Substitutions in a nanobody against UPF0250 protein SO_1163

The nanobody covers a surface of SO_1163, a protein from Gammaproteobacteria, where the N-terminal stretch and helices meet a set of strands. Hydrophobic side chains lie there alongside positively charged ones.

Target sequence: MLNTKFDELMEFPCAFPFKVVGDAHETLTDRVVAVVQKHAPGDYSPTVKASSKGSYYSVTIRVTVTSKDHIETLYTELANIEGVRRVL

Starting nanobody: QVQLQESGGGLVQAGGSLRLSCAASGTNFIILEMGWYRQAPGKERELVASINIIGLRFYADSVKGRFTISRDNAKNTVYLQMNSLKPEDTAVYYCAVYVLPPSRGGQPPYYWGQGTQVTVSS

Computed backbone of the complex, before any changes:
């Protein structure tokens, strides 16, 4: 894991901008929202952008996070979604 | 802000190896992802390899099995070990970091290194 200073630089709760890049599939956004809802229930309006060749979707979702552990859980669970290649 | 110091490029014969390094320094930033992009003349800049905050690695198909990204957390440094180099790997290689800014709005910016030339001769 990269050396990060979440505890020193962030005041919780705060909005955190997750970006999920995965294989282009019509269900990707719903699967991302389902993971987020499990760990941070709320109303979400994710944005989706296709890659220039259409092979990948990029889903951006802003999530209110409450701790460093909450952020790390979301990164881990988003990365476990089938077809996800990168989580930023 | 974030400053990037790249090293390790150069001229190498096909089949050879190079190791690129990129050290990130500065204050008041959180690195969400570090990685390497490359750009050959007349081509778009492409992502080669990256590693995110939880250690998830990505590789372009063209380099899988030949390149390895790694990091040194104590030094905020990322490395790209490039083995079995081919002439088509010739490009300027850029270190890039994806950074959570101190402000709560907007899209996180990328910071880019100056680039280091890698030339693979046959």
């Amino acid at each position: 894991m990269l050396n990060t200073k979440f505890d020193e630089l962030m005041e919780f709760p705060c909005a955190f901008p997750f970006k999920v890049v995965g294989d282009a599939h019509e269900t990707l956004t719903d699967r991302v929202v389902a993971v987020v809802q499990k760990h941070a229930p709320g109303d979400y309006s994710p944005t989706v952008k296709a890659s220039s060749k259409g092979s990948y979707y990029s889903v951006t979702i802003r999530v209110t996070v409450t701790s460093k552990d909450h952020i790390e859980t979301l990164y881990t669970e988003l990365a476990n979604i089938e077809g996800v290649r990168r989580v930023l | 802000q974030v400053q990037l110091q790249e090293s390790g490029g150069g001229l190498v014969q096909a089949g050879g190896s190079l190791r690129l390094s990129c050290a990130a320094s500065g204050t008041n930033f959180i690195i969400l992802e570090m990685g390497w992009y490359r750009q050959a003349p007349g081509k778009e800049r492409e992502l080669v390899a990256s590693i995110n905050i939880i250690g998830l690695r990505f590789y372009a198909d063209s380099v899988k099995g030949r390149f390895t990204i790694s990091r040194d957390n104590a030094k905020n440094t990322v490395y790209l070990q490039m083995n079995s180099l081919k002439p088509e790997d010739t490009a300027v290689y850029y270190c890039a970091v994806y950074v959570l800014p101190p402000s709560r709005g907007g899209q996180p910016p990328y910071y880019w290194g100056q680039g280091t030339q890698v030339t693979v001769s046959s």

Every structure and change in binding described here is computed, and none is measured. Residues are numbered sequentially along each chain, without antibody numbering. Substitutions are always in the binder, and each mutant is built from and compared with the parent, the best design so far.

1. Is the binder worse after L32S and P108S, which replace a CDR1 leucine against target F16 and L88 and a CDR3 proline against target P17? No, predicted binding is about the same, and the parent stays. S32 keeps only target L88, and S108 has no steady partner, so the lost packing seems dispensable here.

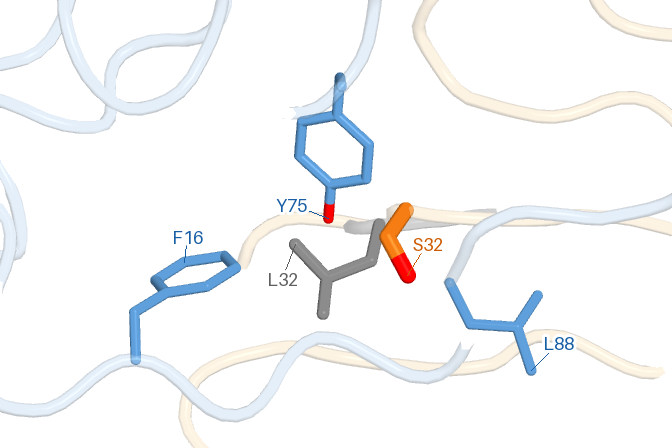
L32S beside target F16, Y75 and L88, with the old side chain gray, the new one orange and target residues blue. Only one of the repeated predictions is pictured each time, with dashes for its possible hydrogen bonds; some don't hold up in repeat predictions, and the text doesn't count them.

2. Do E33D and I54L leave binding better or worse, given that E33 in CDR1 pairs with target R86 and touches L88, while I54 in CDR2 meets target M1 and Y75? Better, by prediction, and this mutant becomes the parent. D33 keeps the same partners, L54 lies against target E72 and Y75, and binder S50 gains a hydrogen bond to target R86. The shorter acid may position that arginine better, though neither substitution is tested alone.

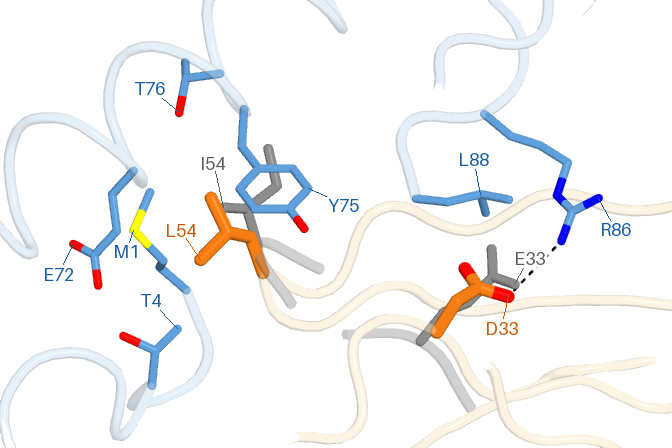
I54L and E33D with target M1, E72, Y75, R86 and L88.

3. Are Y98M and R104D an improvement in CDR3, where Y98 rests on target L88, and R104 touches target M10 and hydrogen-bonds through its backbone to target R62? No, a large regression is predicted. M98 still reaches target L88, but D104 holds nothing steadily. Losing either the arginine's contacts or the aromatic ring could be responsible.

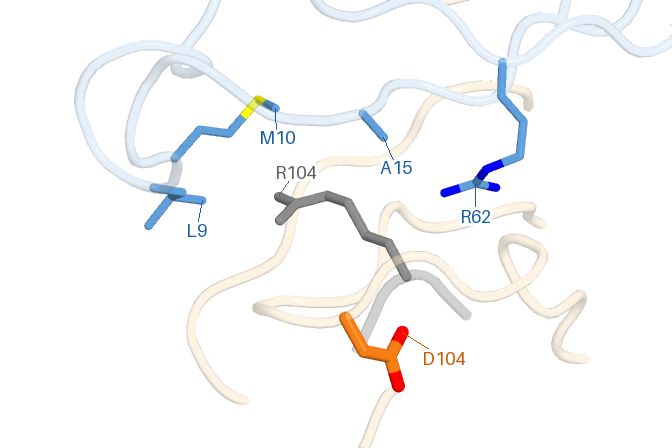
R104D near target L9, M10, A15 and R62.

4. Does affinity improve with I53N and L100R, replacing a CDR2 isoleucine against target T4, F6 and Y75 and a CDR3 leucine against target M10, F16 and P17? No, predicted affinity drops. N53 loses target T4, while R100 keeps only target F16 and adds a hydrogen bond to the backbone of target A15. Polar groups probably suit these greasy patches poorly.

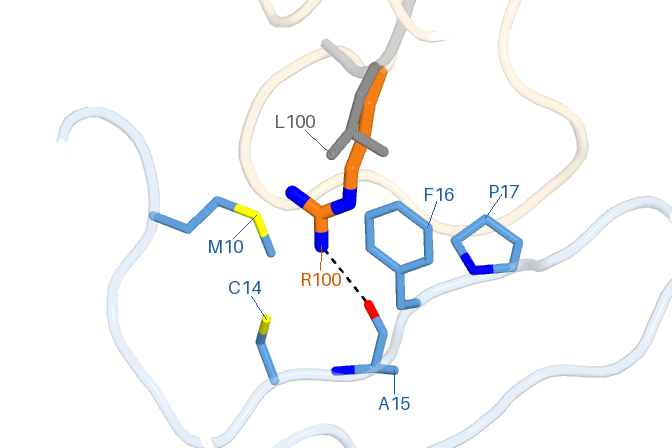
L100R among target M10, A15, F16 and P17.

5. Would a mutant with L54R and G106F bind better or worse, when L54 lies on target E72 and Y75 and G106 in CDR3 grazes target R62? Neither: modelled binding is about equal, and the parent is kept. R54 preserves the packing and forms a salt bridge with target E72, while F106 remains peripheral. The cost of stripping water from the charges may cancel their attraction.

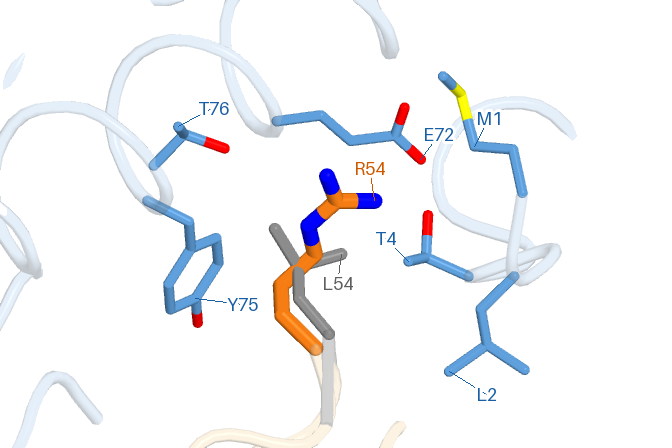
L54R beside target E72, Y75 and T76.

6. Is binding worse after S50Q and P108F, where S50 in CDR2 hydrogen-bonds to target R86 and P108 touches target P17? Yes, it is predicted to be far worse. Both new residues keep those partners, but binder D33 loses its salt bridge to target R86. The longer glutamine may crowd that pairing.

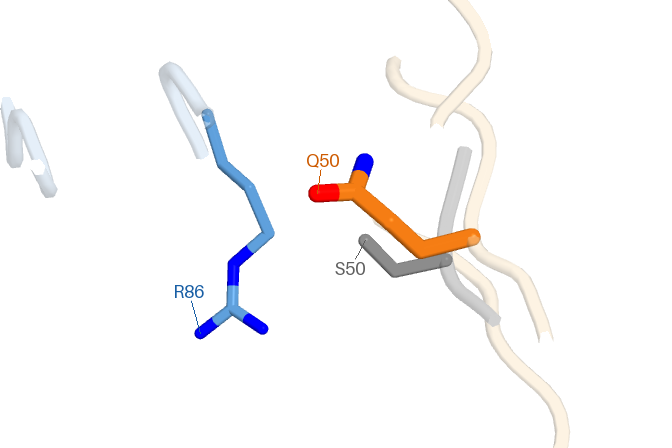
S50Q next to target R86.

7. Do I53Y and G106V help or hurt, with I53 nestled against target T4, F6 and Y75 and G106 just brushing target R62? They hurt predicted binding. Y53 retains the packing and adds a hydrogen bond to target E72, while V106 makes no lasting contact. The contacts do not readily explain the decline.

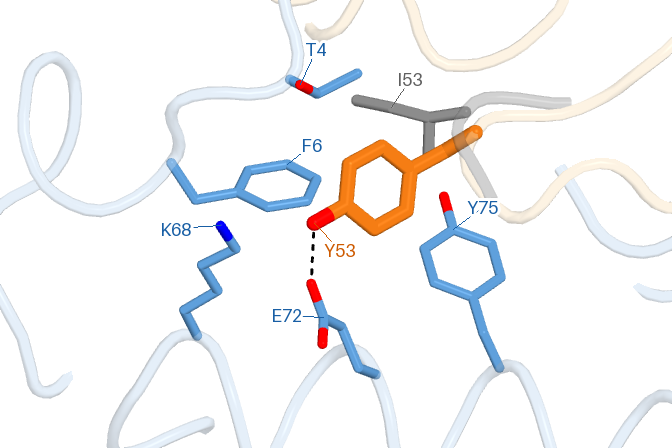
I53Y among target T4, F6, E72 and Y75.

8. Is it an improvement to make D33E and P108E, changing the acid against target R86 and L88 and the proline on target P17? No, the prediction is a regression. E33 keeps the salt bridge, E108 finds no steady partner, and binder S50 loses its hydrogen bond to target R86. That bond appeared with aspartate at 33, suggesting that the shorter acid fits better.

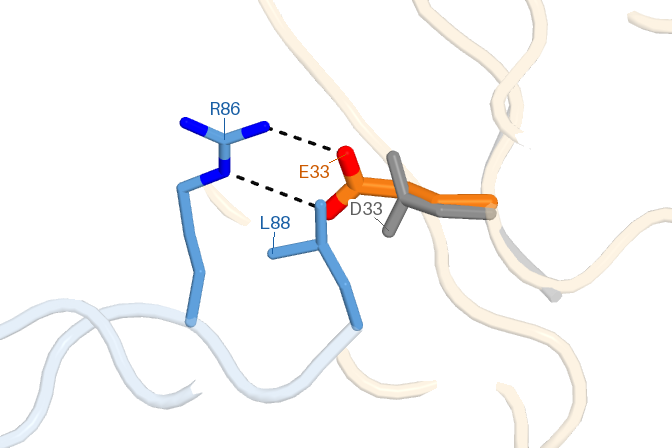
D33E beside target R86 and L88.

9. Can I53E and L56D raise affinity in CDR2, where I53 contacts target T4, F6 and Y75 and L56 skims target A79, R85, R86 and V87? No, computed affinity falls sharply. E53 hydrogen-bonds to the backbone of target K5 but loses Y75, D56 disengages, and binder L54 leaves target E72. Placing acids against this hydrophobic surface is probably costly.

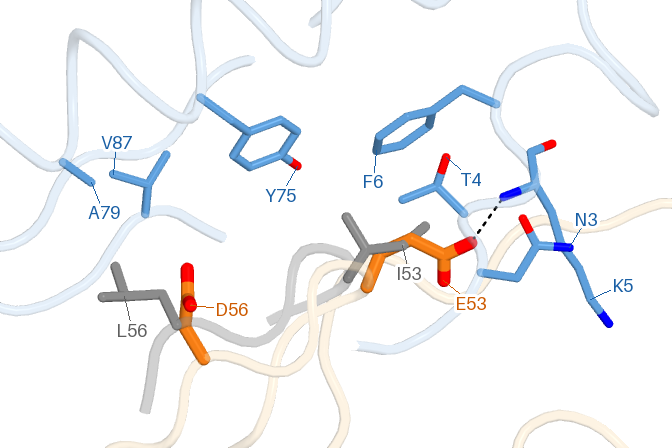
I53E and L56D with target K5, F6, Y75, A79 and V87.

10. Would S50T with P108E bind better or worse, replacing the serine bonded to target R86 and the proline on target P17? Better: predicted binding improves, and both are carried forward. T50 keeps the hydrogen bond and also presses against the arginine, plausibly through its added methyl. E108 forms salt bridges with target K19 and K49, and binder L54 gains a backbone hydrogen bond with target L2. Those bridges are absent in mutant 8, so they seem to depend on context.

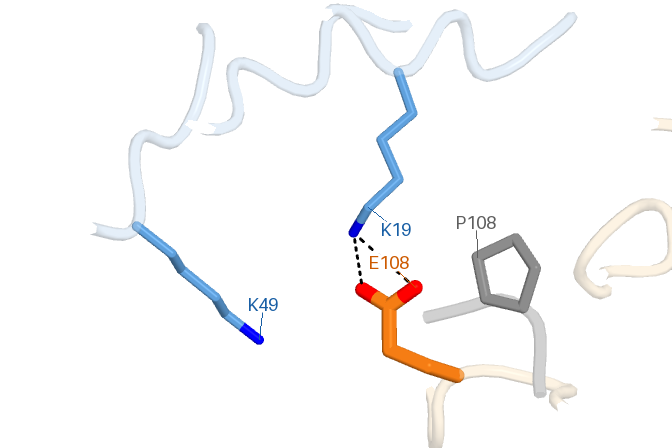
P108E with target K19 and K49, the old binder laid onto the new pose.

11. Is the binder worse after F58Y and G106N, when F58 in CDR2 lies against target R85 and R86 and G106 has no regular partner? Yes, it is predicted to bind worse. Y58 packs similarly and N106 stays free, but hydrogen bonds to target L2, N3 and R62 disappear elsewhere, perhaps through a shift in pose.

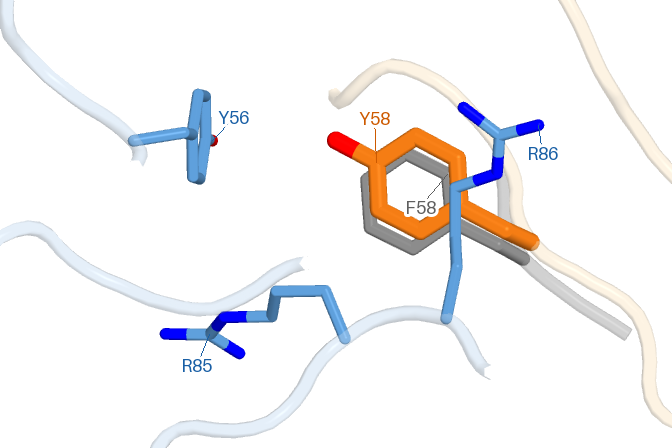
F58Y beside target Y56, R85 and R86.

12. Do V99I and L100V in CDR3 leave binding better or worse, given that V99 has no steady contact and L100 covers target F16 and P17? Worse, as modelled. I99 remains unengaged, V100 only grazes target F16, and binder L54 loses the target's N-terminus. Valine may be too short to fill the leucine's place.

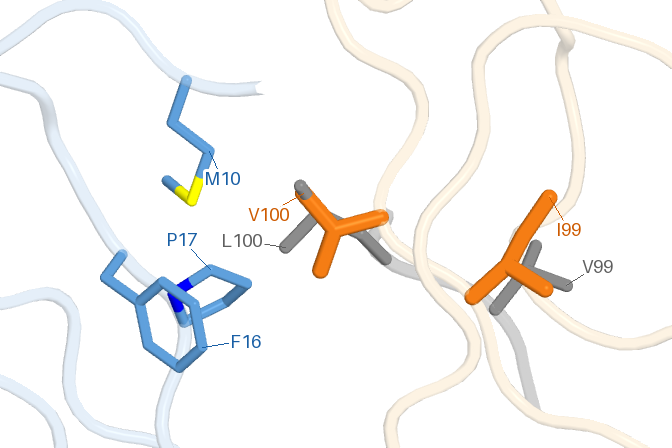
L100V and V99I near target M10, F16 and P17.

13. Does F58Y with P101I represent an improvement, altering the ring on target R85 and R86 and a CDR3 proline on target P17? No, predicted binding regresses. Y58 keeps both arginines, I101 loses target P17, and packing around the target's N-terminus rearranges. The added hydroxyl or a less rigid loop could be the cause.

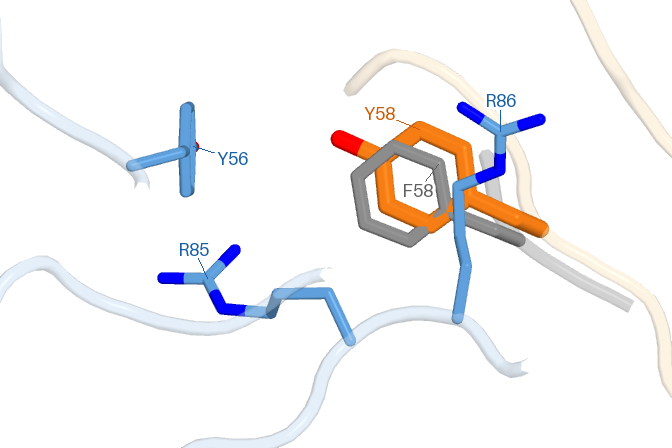
F58Y with target Y56, R85 and R86.

14. Does affinity rise with F58Y and R104L, where F58 meets target R85 and R86 and R104 now has no stable contact? No, it is expected to drop. Y58 holds the same partners and L104 reaches target R62, but binder S103 loses its backbone hydrogen bond to that residue. All three F58Y mutants decline, which casts suspicion on the hydroxyl without isolating it.

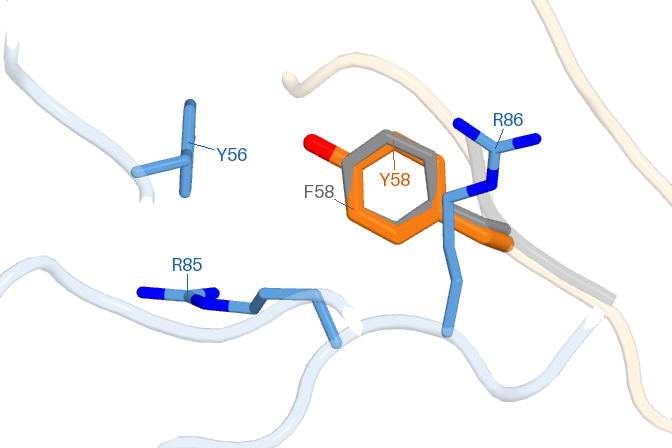
F58Y and the neighboring target Y56, R85 and R86.

15. Would L54Y with L56I bind better or worse, when L54 touches target M1, T4, E72 and Y75 and bonds to the L2 backbone, and L56 brushes target A79 and V87? Much worse, by prediction. Y54 lies against target L2, I71, E72 and Y75 without the backbone bond, and I56 stays marginal. The bulky ring may displace the target's N-terminus.

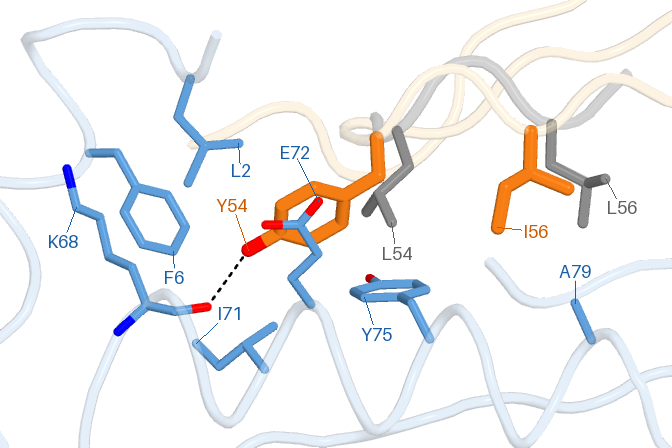
L54Y and L56I among target L2, I71, E72, Y75 and A79.

16. Is binding worse after L54D and Y98P, replacing the leucine between the target's N-terminus and its E72 and Y75, and the tyrosine on target L88? Yes, predicted binding is far worse. The mutant cannot be placed reliably on the target, so its contacts are unknown. Aspartate might repel target E72, and proline might distort the base of CDR3.

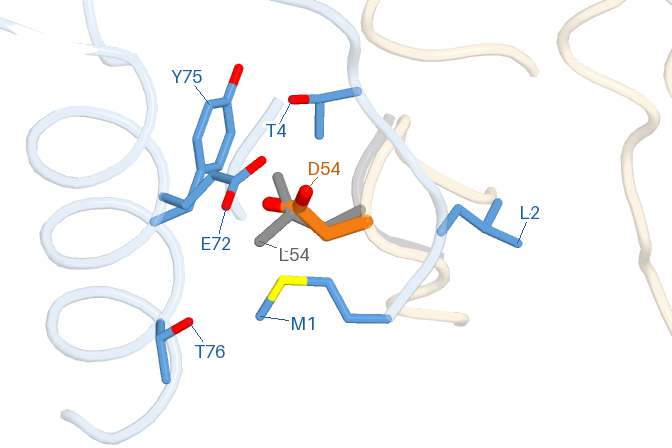
L54D near target M1, L2, E72 and Y75, the mutant laid onto the parent's pose.

17. Do T50Q and S103Y strengthen or weaken binding, where T50 hydrogen-bonds to target R86 and the backbone of S103 in CDR3 bonds to target R62? They are predicted to weaken it greatly. Y103 loses its hold, and although Q50 still bonds to target R86, the salt bridge from binder D33 breaks. Mutant 6 shows the same break, pointing to glutamine as too large here.

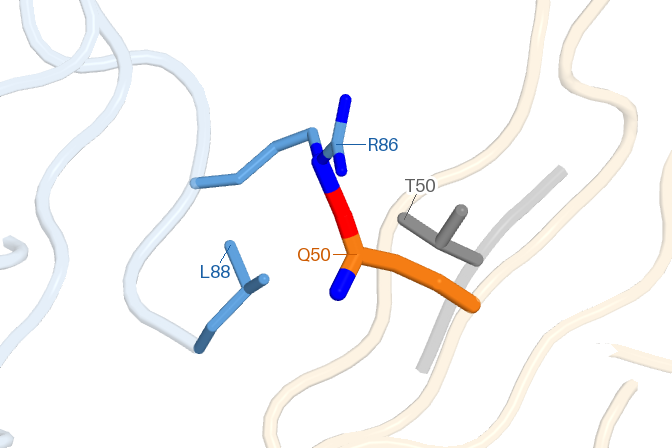
T50Q beside target R86 and L88.

The best design is mutant 10, which carries E33D, S50T, I54L and P108E and is predicted to bind far better than the starting nanobody.

Final sequence: QVQLQESGGGLVQAGGSLRLSCAASGTNFIILDMGWYRQAPGKERELVATINILGLRFYADSVKGRFTISRDNAKNTVYLQMNSLKPEDTAVYYCAVYVLPPSRGGQEPYYWGQGTQVTVSS

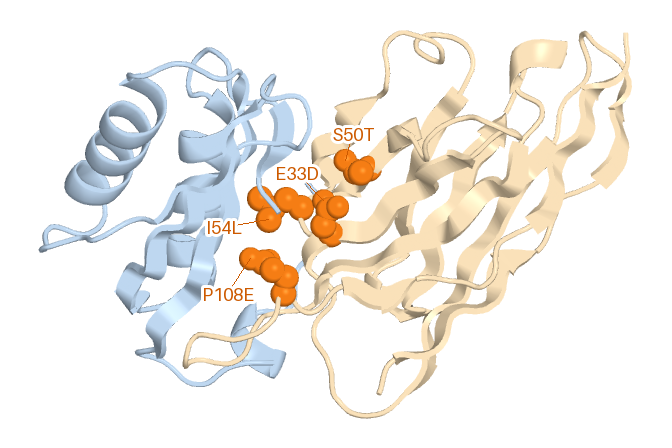
The final complex, with the target pale blue, the binder pale orange and side chains that differ from the start as orange spheres.

What does this target want from a binder? Substitutions come in pairs here, so each preference is an inference. The predictions favor a close fit around target R86: a short acid at binder position 33, a small hydroxyl side chain at 50 and phenylalanine at 58. They favor isoleucine at 53 and leucine at 54 between the target's N-terminus and Y75, although arginine appears tolerated at 54. In CDR3 they favor keeping Y98 on target L88 and L100 on target F16 and P17, while glutamate at 108 can reach target K19 and K49 in a suitable context.

The predictions argue against glutamine at 50, polar residues at 53, tyrosine at 53, 54 or 58, and a shorter or charged side chain at 100. An added hydrogen bond or salt bridge does not by itself ensure better predicted binding.